# Mutations in a minibinder against Pseudomonas chorismate mutase

The target is chorismate mutase from Pseudomonas.

Target sequence: MSGDELGLLRNEIDSLDEEIIRILALRFVATSKVGAIKAAQSLDAVDPSREAAQAQRYAVLAAQYGVGTELVQKVFRAVIDEAVENHKAIRNSTPL

Starting minibinder: MSEKKKKVLEALERLKKRAKEIGQDDLAKLAEKMIDEINSGPNIFEQANMSYNYLSEIGEKIKEKGIKDKELKKLVAELFKELDKYVDEELFNN

Computed backbone of the complex, before any changes:
């Protein structure tokens, strides 16, 4: 196997990793915007039906794309927890 | 600076001023943090994420404190509108 073939695959992996990180950043912007919309429209913060539907959607997509369902659930749990923690850090910041 | 960035900062100054007028210094401080983020954040993803989170916290504090000031609530809605335009332009060149 030539080193050029391995190098091209490593470049492809690096490009996919970059795209994953970029999409994750966009997702954080979108979830933060939801909170801001609720503030602007004086809406209640929590929609339990949305959360249940989202969990089901992750399981369906995991199956559709052949990615382990437990892995997908674990990844999105970490992502959601981080978004919550980022907002919590603002709420718990030191006195101004 | 872009026109949309200028409008965000102007909306933030109006919100900060109104918050001070009604004795809500913690809301004015959150607005100040948003001003700092818009001016000094290292990239649009951080600026958007942090600014939306600060705006969310302002809304939560208004609800938690039972603040009834209609002008303050109007300024929050106007700030979101300008912030959304600015973020959309910076992320998607719109």

All structures and binding effects described here are predicted by computation, and none has been measured experimentally.

## Trial 1. Tyr52 to Phe

Tyr52, on helix 3 of the binder, rests against the target's Val29, Ser32, Lys33 and Ala36. Mutating it to Phe, which removes only the hydroxyl, is predicted to weaken binding, so the starting sequence remains the working design. The ring loses Val29, and neighbouring binder Asn53 loses its hydrogen bond to target Ser32. Although binder Asn49 gains contacts, the hydroxyl may help seat this helix in the starting design.

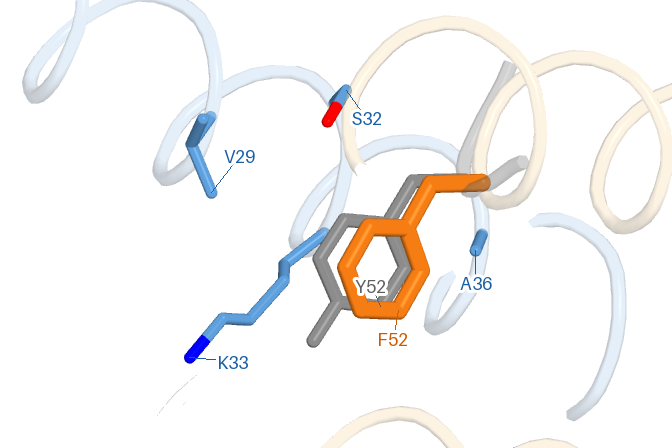
Tyr52 to Phe beside target Val29, Ser32, Lys33 and Ala36, with the old side chain in gray, the new one in orange and target residues in blue. The close-ups each come from a single predicted structure, whose polar contacts are dashed; the description keeps to bonds found in a majority of the models.

## Trial 2. Asn53 to Ala, Lys63 to Glu, Phe80 to Trp, Asp84 to Glu

Binder Asn53 hydrogen-bonds to target Ser32 and touches Ile90, while binder Lys63 pairs with target Asp44. On helix 4, Phe80 covers target Lys33, Ala36, Ile37 and Ala40, and Asp84 forms a salt bridge with that lysine. Together the mutations are predicted to weaken binding greatly and are discarded. The binder can no longer be placed reliably, so contacts cannot show which change is responsible.

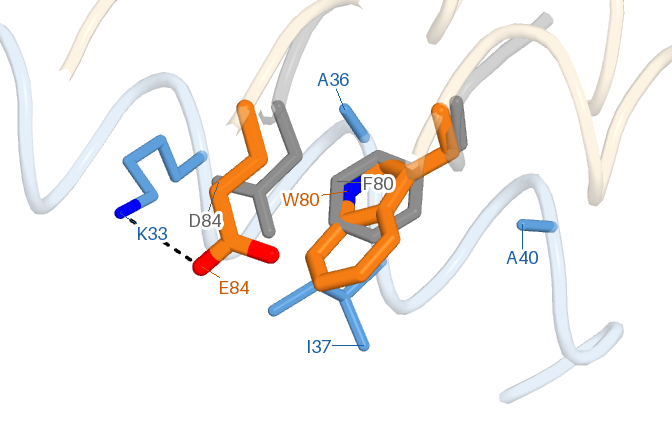
Phe80 to Trp and Asp84 to Glu, with target Lys33, Ala36, Ile37 and Ala40.

## Trial 3. Gly59 to His

Gly59, on helix 3, only grazes target Ala39. Histidine here is predicted to strengthen binding and enters the working design. Its ring lies against target Ala39 and Ala40, probably covering a small nonpolar surface that glycine leaves open. Elsewhere a few contacts are lost, while binder Asn49 gains packing against target Phe28 and Val29 and a hydrogen bond to the Val29 backbone.

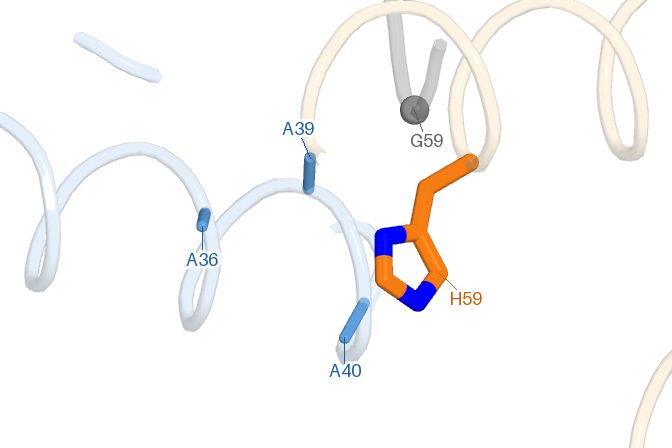
Gly59 to His, with target Ala36, Ala39 and Ala40.

## Trial 4. Val87 to Met, Leu91 to Asn

On helix 4, Val87 lightly brushes target Val29, and Leu91 sits against target Leu26. The pair is predicted to weaken binding sharply and is not kept. Met87 finds no lasting partner, Asn91 hardly reaches Leu26, and the binder shifts, separating its Asn49 from target Phe28 and Val29. A polar amide is plausibly a poor match for leucine, though the methionine may also contribute.

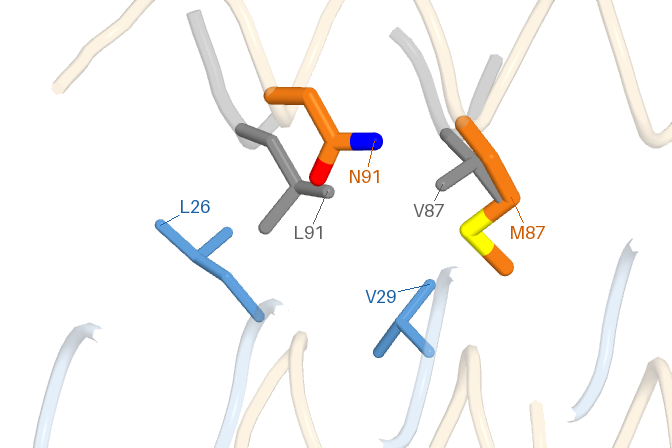
Leu91 to Asn and Val87 to Met, with target Leu26 and Val29.

## Trial 5. Lys29 to Leu

Lys29, on binder helix 2, touches target Leu96 in the starting complex but has no consistent partner in the working design. Leucine is predicted to leave binding about the same, and the lysine stays. The new side chain also makes no regular contact, so its hydrophobic surface probably has nothing to bury against.

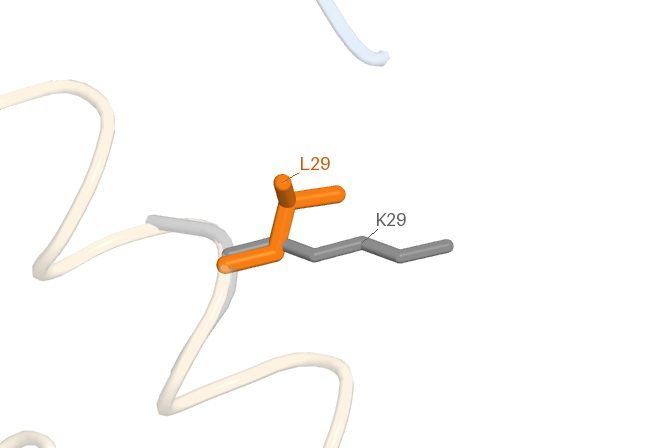
Lys29 to Leu, with no target residue near enough to be drawn.

## Trial 6. Asn49 to Ala, Leu91 to Phe

Asn49, on helix 3, touches target Phe28 and Val29 and hydrogen-bonds to Ser32 and the Val29 backbone. Binder Leu91 meets target Leu26. A large weakening of binding is predicted, and both mutations are dropped. Ala49 retains only the packing against Val29, while Phe91 still reaches Leu26. Binder Asn53 regains its bond to Ser32, but this apparently cannot offset the lost amide, a poorer fit of the ring, or both.

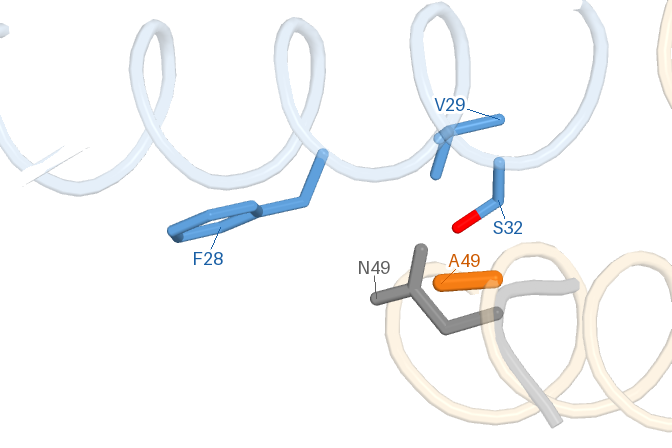
Asn49 to Ala, with target Phe28, Val29 and Ser32.

## Trial 7. Lys63 to Leu, Asp84 to Tyr

Binder Lys63 now lies against target Ser42, and binder Asp84 pairs with target Lys33. Replacing both charges is predicted to weaken binding greatly, so the working design stands. No dependable bound arrangement emerges. Tyrosine cannot form the salt bridge, which is a possible cause, but there are no new contacts to check this against.

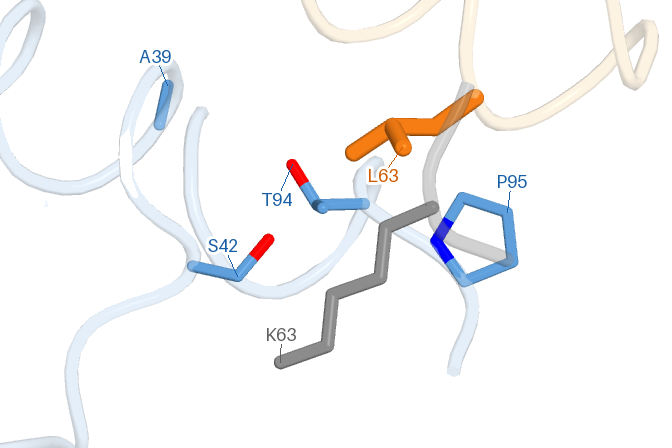
Lys63 to Leu, with target Ala39, Ser42, Thr94 and Pro95.

## Trial 8. Phe45 to Ile, Tyr52 to Phe, Ser56 to Val, Lys63 to Arg

These mutations run along helix 3. Phe45 contacts target Ala25 and Leu26, Tyr52 covers target Ser32, Lys33 and Ala36, Ser56 hydrogen-bonds to the Ala36 backbone, and Lys63 meets target Ser42. The set is predicted to weaken binding severely and is rejected. The binder's position becomes too uncertain to interpret. Isoleucine and valine both branch close to the backbone and may suit this helix poorly, but that is conjecture.

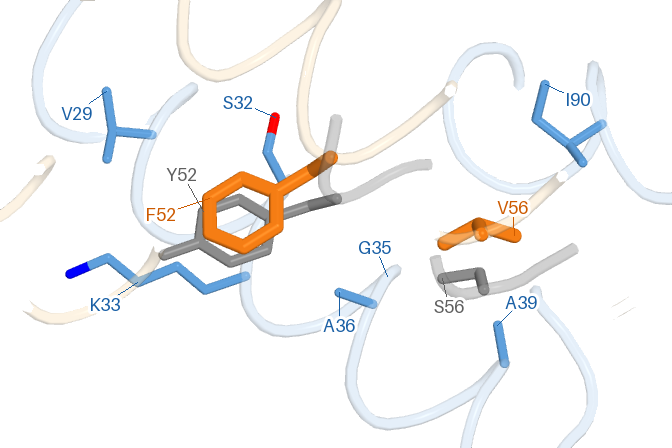
Tyr52 to Phe and Ser56 to Val, with target residues including Ser32, Lys33, Gly35 and Ala36.

## Trial 9. Glu57 to Ala, Glu60 to Asp

On helix 3, Glu57 makes marginal contact with target Ile90, and Glu60 forms a salt bridge with target Arg91. Shortening both leaves predicted binding essentially unchanged, and neither mutation is adopted. Asp60 preserves the bridge and also leans on Arg91, while Ala57 skims Ile90 and Arg91. The shorter acid seems an adequate substitute.

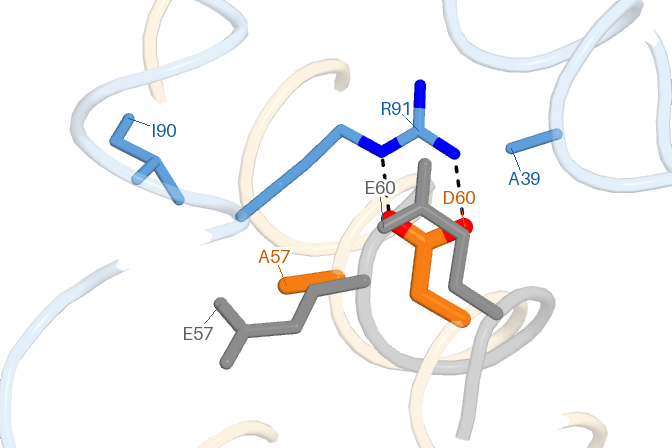
Glu60 to Asp and Glu57 to Ala, with target Ala39, Ile90 and Arg91.

## Trial 10. Asn53 to Leu, Tyr54 to Lys, Glu57 to Tyr, Lys63 to Leu

Target Ile90 is touched by binder Asn53 and, faintly, by Tyr54 and Glu57, while binder Lys63 meets target Ser42. This combination is predicted to weaken binding greatly and is set aside. Yet Leu53 reaches target Ser32, Asn86, His87 and Ile90, Lys54 meets Ile90, and Tyr57 spreads over Ile90, Arg91, Thr94 and Leu96. Leu63 draws back from Ser42, and binder Phe92 loses target Leu26. The contacts do not explain so large a loss, and they show that a broader interface need not be a more favourable one.

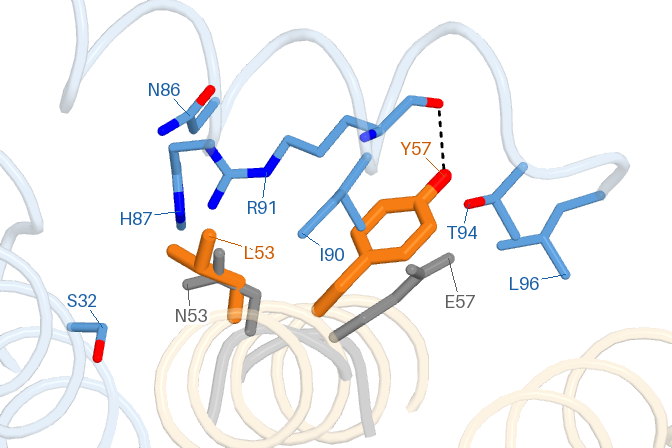
Asn53 to Leu and Glu57 to Tyr, with target Ser32, Asn86, His87, Ile90, Arg91, Thr94 and Leu96.

## Trial 11. Glu60 to Leu

Binder Glu60 pairs with target Arg91. Mutation to leucine is predicted to make little difference to binding, so glutamate is retained. Leu60 lies against target Ala39 and Arg91. Either nonpolar packing compensates for the salt bridge, or that bridge contributes little to begin with.

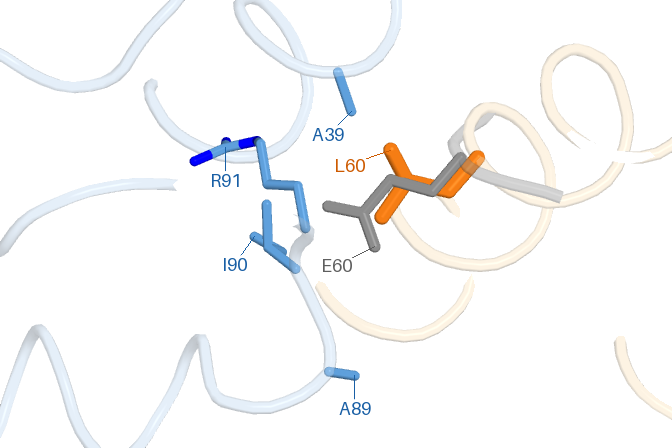
Glu60 to Leu, with target Ala39, Ala89, Ile90 and Arg91.

## Trial 12. Asn49 to Arg, Tyr52 to Phe

Binder Asn49 contacts target Phe28, Val29 and Ser32, and one turn along the helix Tyr52 covers target Ser32, Lys33 and Ala36. The double mutation is predicted to strengthen binding, and both changes join His59 in the working design. Arg49 gives up the amide's hydrogen bonds but stays against Phe28, an aromatic partner that can suit arginine. Phe52 adds Val29, and binder Asn53 again bonds to Ser32. Since Phe52 alone is unfavourable in trial 1, the gain probably depends on Arg49 or on the altered setting of the ring.

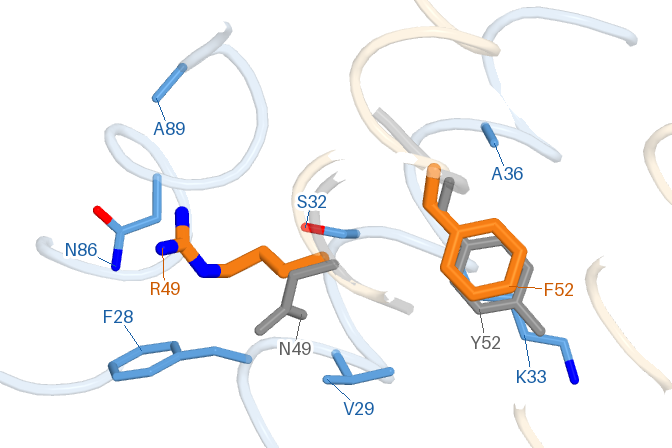
Tyr52 to Phe and Asn49 to Arg, with target residues including Phe28, Val29, Ser32, Lys33 and Ala36.

## Trial 13. Glu37 to Leu, Arg49 to Asn

Glu37, on helix 2, now forms a salt bridge with target Arg91, and binder Arg49 rests on target Phe28. Removing the acid and restoring the asparagine is predicted to weaken binding, so neither change is kept. Leu37 has no stable partner, Asn49 makes only glancing contacts, and binder Phe52 loses target Val29. This fits a useful role for Arg49, although the missing salt bridge could equally matter.

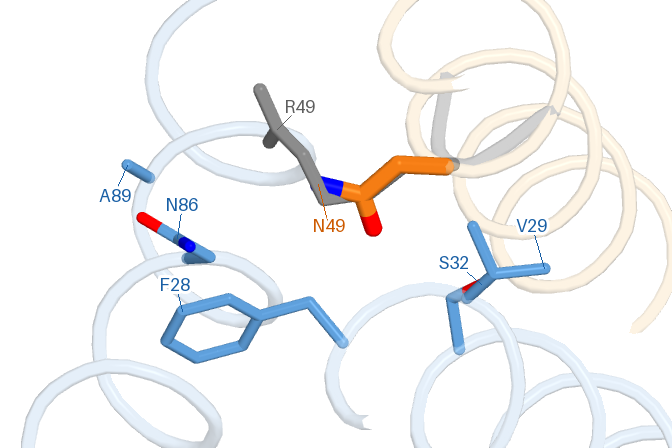
Arg49 to Asn, with target Phe28, Val29, Ser32, Asn86 and Ala89.

## Trial 14. Met50 to Gln, Ser56 to Gln

On helix 3, Met50 lies across target Ala89, Ile90 and Arg91, and Ser56 bonds to the backbone of target Ala36. With two glutamines, predicted binding is about level, and the working design is unchanged. Gln50 scarcely reaches Ile90, whereas Gln56 contacts target Gly35, Ala36 and Ala39 and hydrogen-bonds to His87. A gain at one site may cancel a loss at the other, and position 56 appears to have room for a longer side chain.

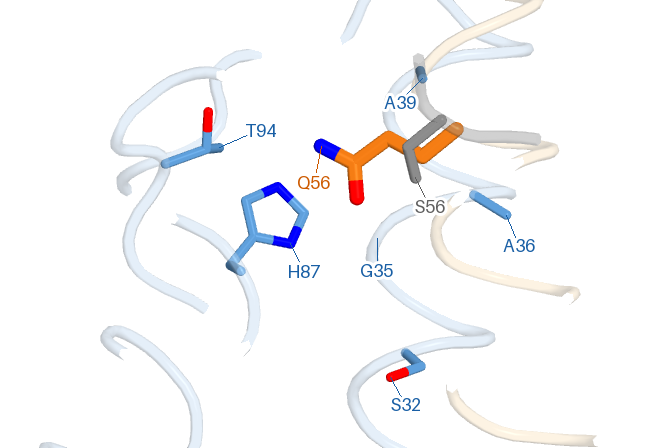
Ser56 to Gln, with target residues including Gly35, Ala36, Ala39 and His87.

## Trial 15. Tyr54 to Glu, His59 to Met

Binder Tyr54 now rests on target Ile90 and bonds to the Arg91 backbone, while binder His59 covers target Ala39 and Ala40. These mutations are predicted to weaken binding greatly and are discarded. Met59 keeps both alanines and adds target Ala36, but Glu54 disengages, and binder Arg49 and Phe52 lose target Phe28 and Val29, respectively. Exchanging a ring for a charge beside Ile90 is the likelier cause, though it is not tested alone.

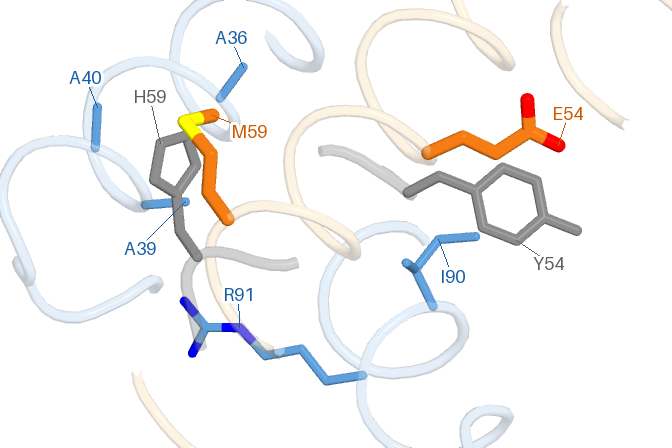
His59 to Met and Tyr54 to Glu, with target Ala36, Ala39, Ala40, Ile90 and Arg91.

## Trial 16. Asp84 to Ile

Asp84 links helix 4 to target Lys33 through a salt bridge. Isoleucine is predicted to weaken binding, and the aspartate stays. Ile84 only brushes the lysine, which pairs with binder Asp88 instead, and binder Arg49, Phe52 and Phe80 all lose some of their former packing. The location of the charge pair therefore seems to matter for seating the binder.

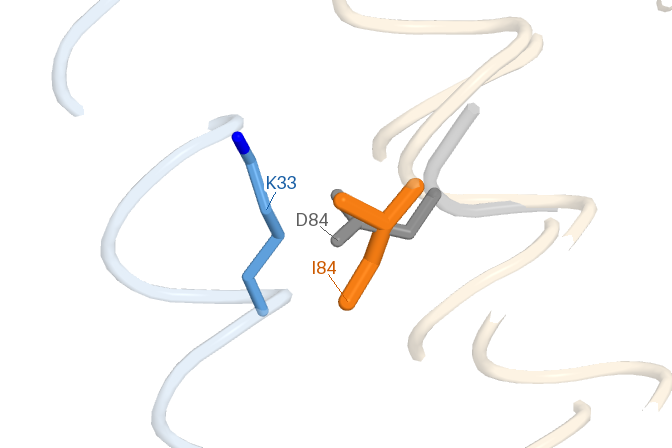
Asp84 to Ile, with target Lys33.

## Trial 17. Lys33 to Gly, Phe80 to Thr

The binder's own Lys33, on helix 2, just reaches target Ser93, while binder Phe80 lies against the target's Lys33 and Ile37. No appreciable change in binding is predicted, and the mutations are not carried forward. Neither new residue holds a target contact, but binder Arg49, Leu55 and Glu57 pick up target Asn86, Ala36 and Ile90, respectively. Phe80 appears dispensable here, perhaps because helix 3 compensates.

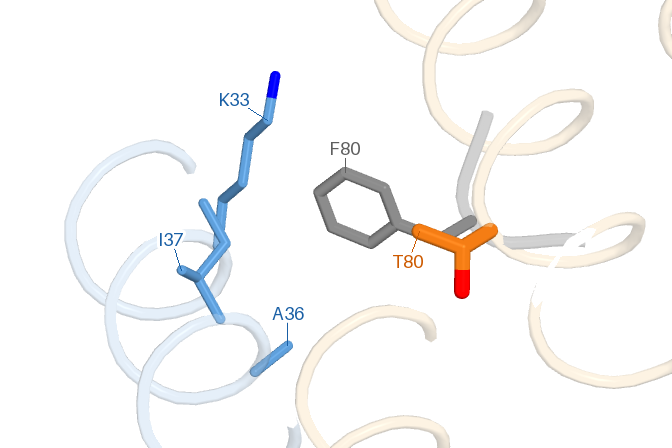
Phe80 to Thr, with target Lys33, Ala36 and Ile37.

## Trial 18. Leu91 to Gly

Binder Leu91 sits against target Leu26. Removing its side chain is predicted to weaken binding, so leucine remains. Gly91 makes no lasting contact with the target. The lost hydrophobic packing is a likely cause, and glycine may also loosen the end of helix 4.

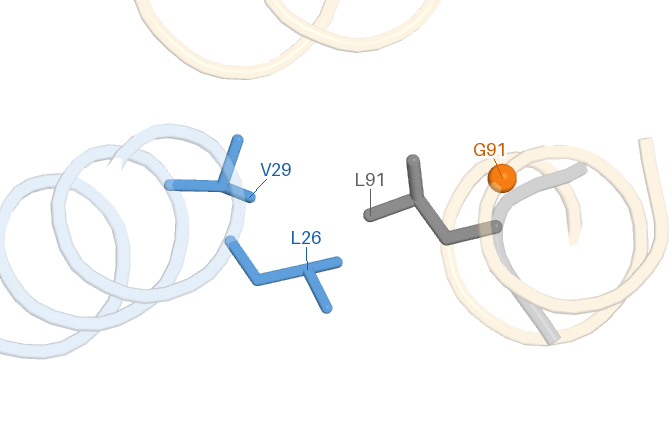
Leu91 to Gly, with target Leu26 and Val29.

## Trial 19. Lys7 to Arg, Asn53 to Leu, Ser56 to Leu, Lys61 to Arg

Lys7 on helix 1 and Lys61 on helix 3 have no regular target partners. Binder Asn53 hydrogen-bonds to target Ser32 and the backbone of Asn86, His87 and Ala89, and binder Ser56 to the backbone of target Ala36. The four mutations are predicted to strengthen binding, and all enter the working design.

Leu53 fits against target Ser32, Asn86 and Ile90, and Leu56 against Gly35, Ala36 and His87. Arg61 bonds to the backbone of target Arg91 and Thr94 and lies along Thr94 and Leu96, where helix 2 also gains contacts. Arg7 remains uninvolved. Nonpolar burial and a hold on the target's tail may outweigh the lost hydrogen bonds, but no single mutation can be credited, and Leu53 also occurs in the unfavourable set of trial 10.

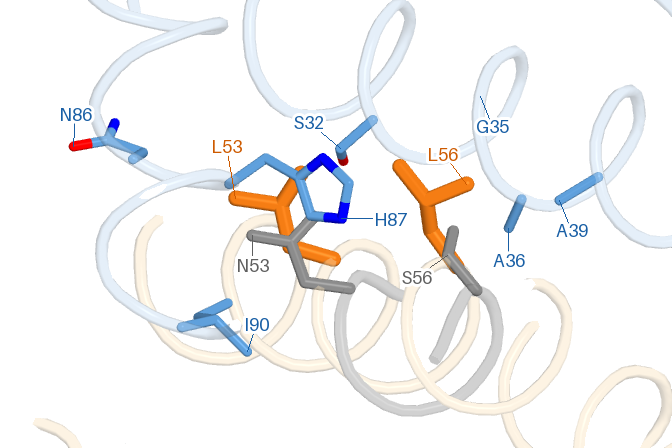
Asn53 to Leu and Ser56 to Leu, with target Ser32, Gly35, Ala36, Ala39, Asn86, His87 and Ile90.

## The final design

The best design is that of trial 19, which is predicted to bind far more strongly than the start. It carries Lys7 to Arg, Asn49 to Arg, Tyr52 to Phe, Asn53 to Leu, Ser56 to Leu, Gly59 to His and Lys61 to Arg, and its interface is modelled with confidence.

Final sequence: MSEKKKRVLEALERLKKRAKEIGQDDLAKLAEKMIDEINSGPNIFEQARMSFLYLLEIHERIKEKGIKDKELKKLVAELFKELDKYVDEELFNN

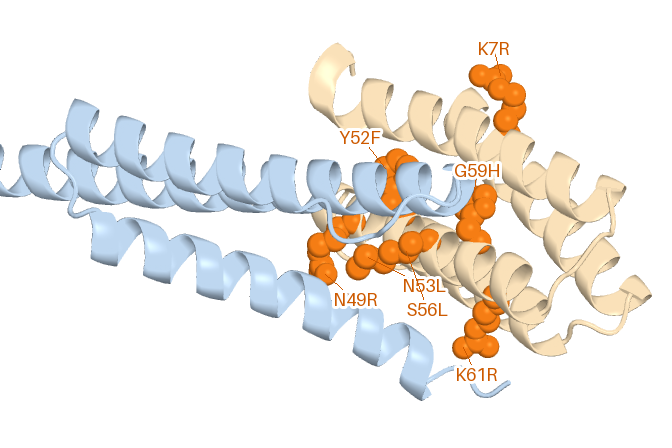
The whole final complex, with the target in pale blue, the binder in pale orange and side chains that differ from the start as orange spheres.

## What this target wants from a binder

The predictions favour a largely nonpolar face on binder helix 3. Phe45 and Ala48 cover target Ala25, Leu26 and Val29, while Met50, Leu53 and Tyr54 gather around target Ile90. Histidine at binder position 59, over target Ala39 and Ala40, is the only gain traced to one mutation. Arg49 with Phe52 is favoured as a pair, and leucines at 53 and 56 as part of a set in which Arg61 reaches the target's tail.

On binder helix 4, the predictions favour aspartate at 84 opposite target Lys33 and leucine at 91 against target Leu26. Every variant that replaces either is predicted to weaken binding. Binder positions 29, 60 and 80 are more forgiving, at least towards some substitutions, although acidic side chains remain around target Arg91 in the final model.

The changes to avoid are removing the charge at binder position 84, stripping the side chain from 91, and introducing Phe52 alone into the starting sequence. Charged residues at 54, beside target Ile90, also warrant caution, since both combinations containing one are predicted to weaken binding greatly.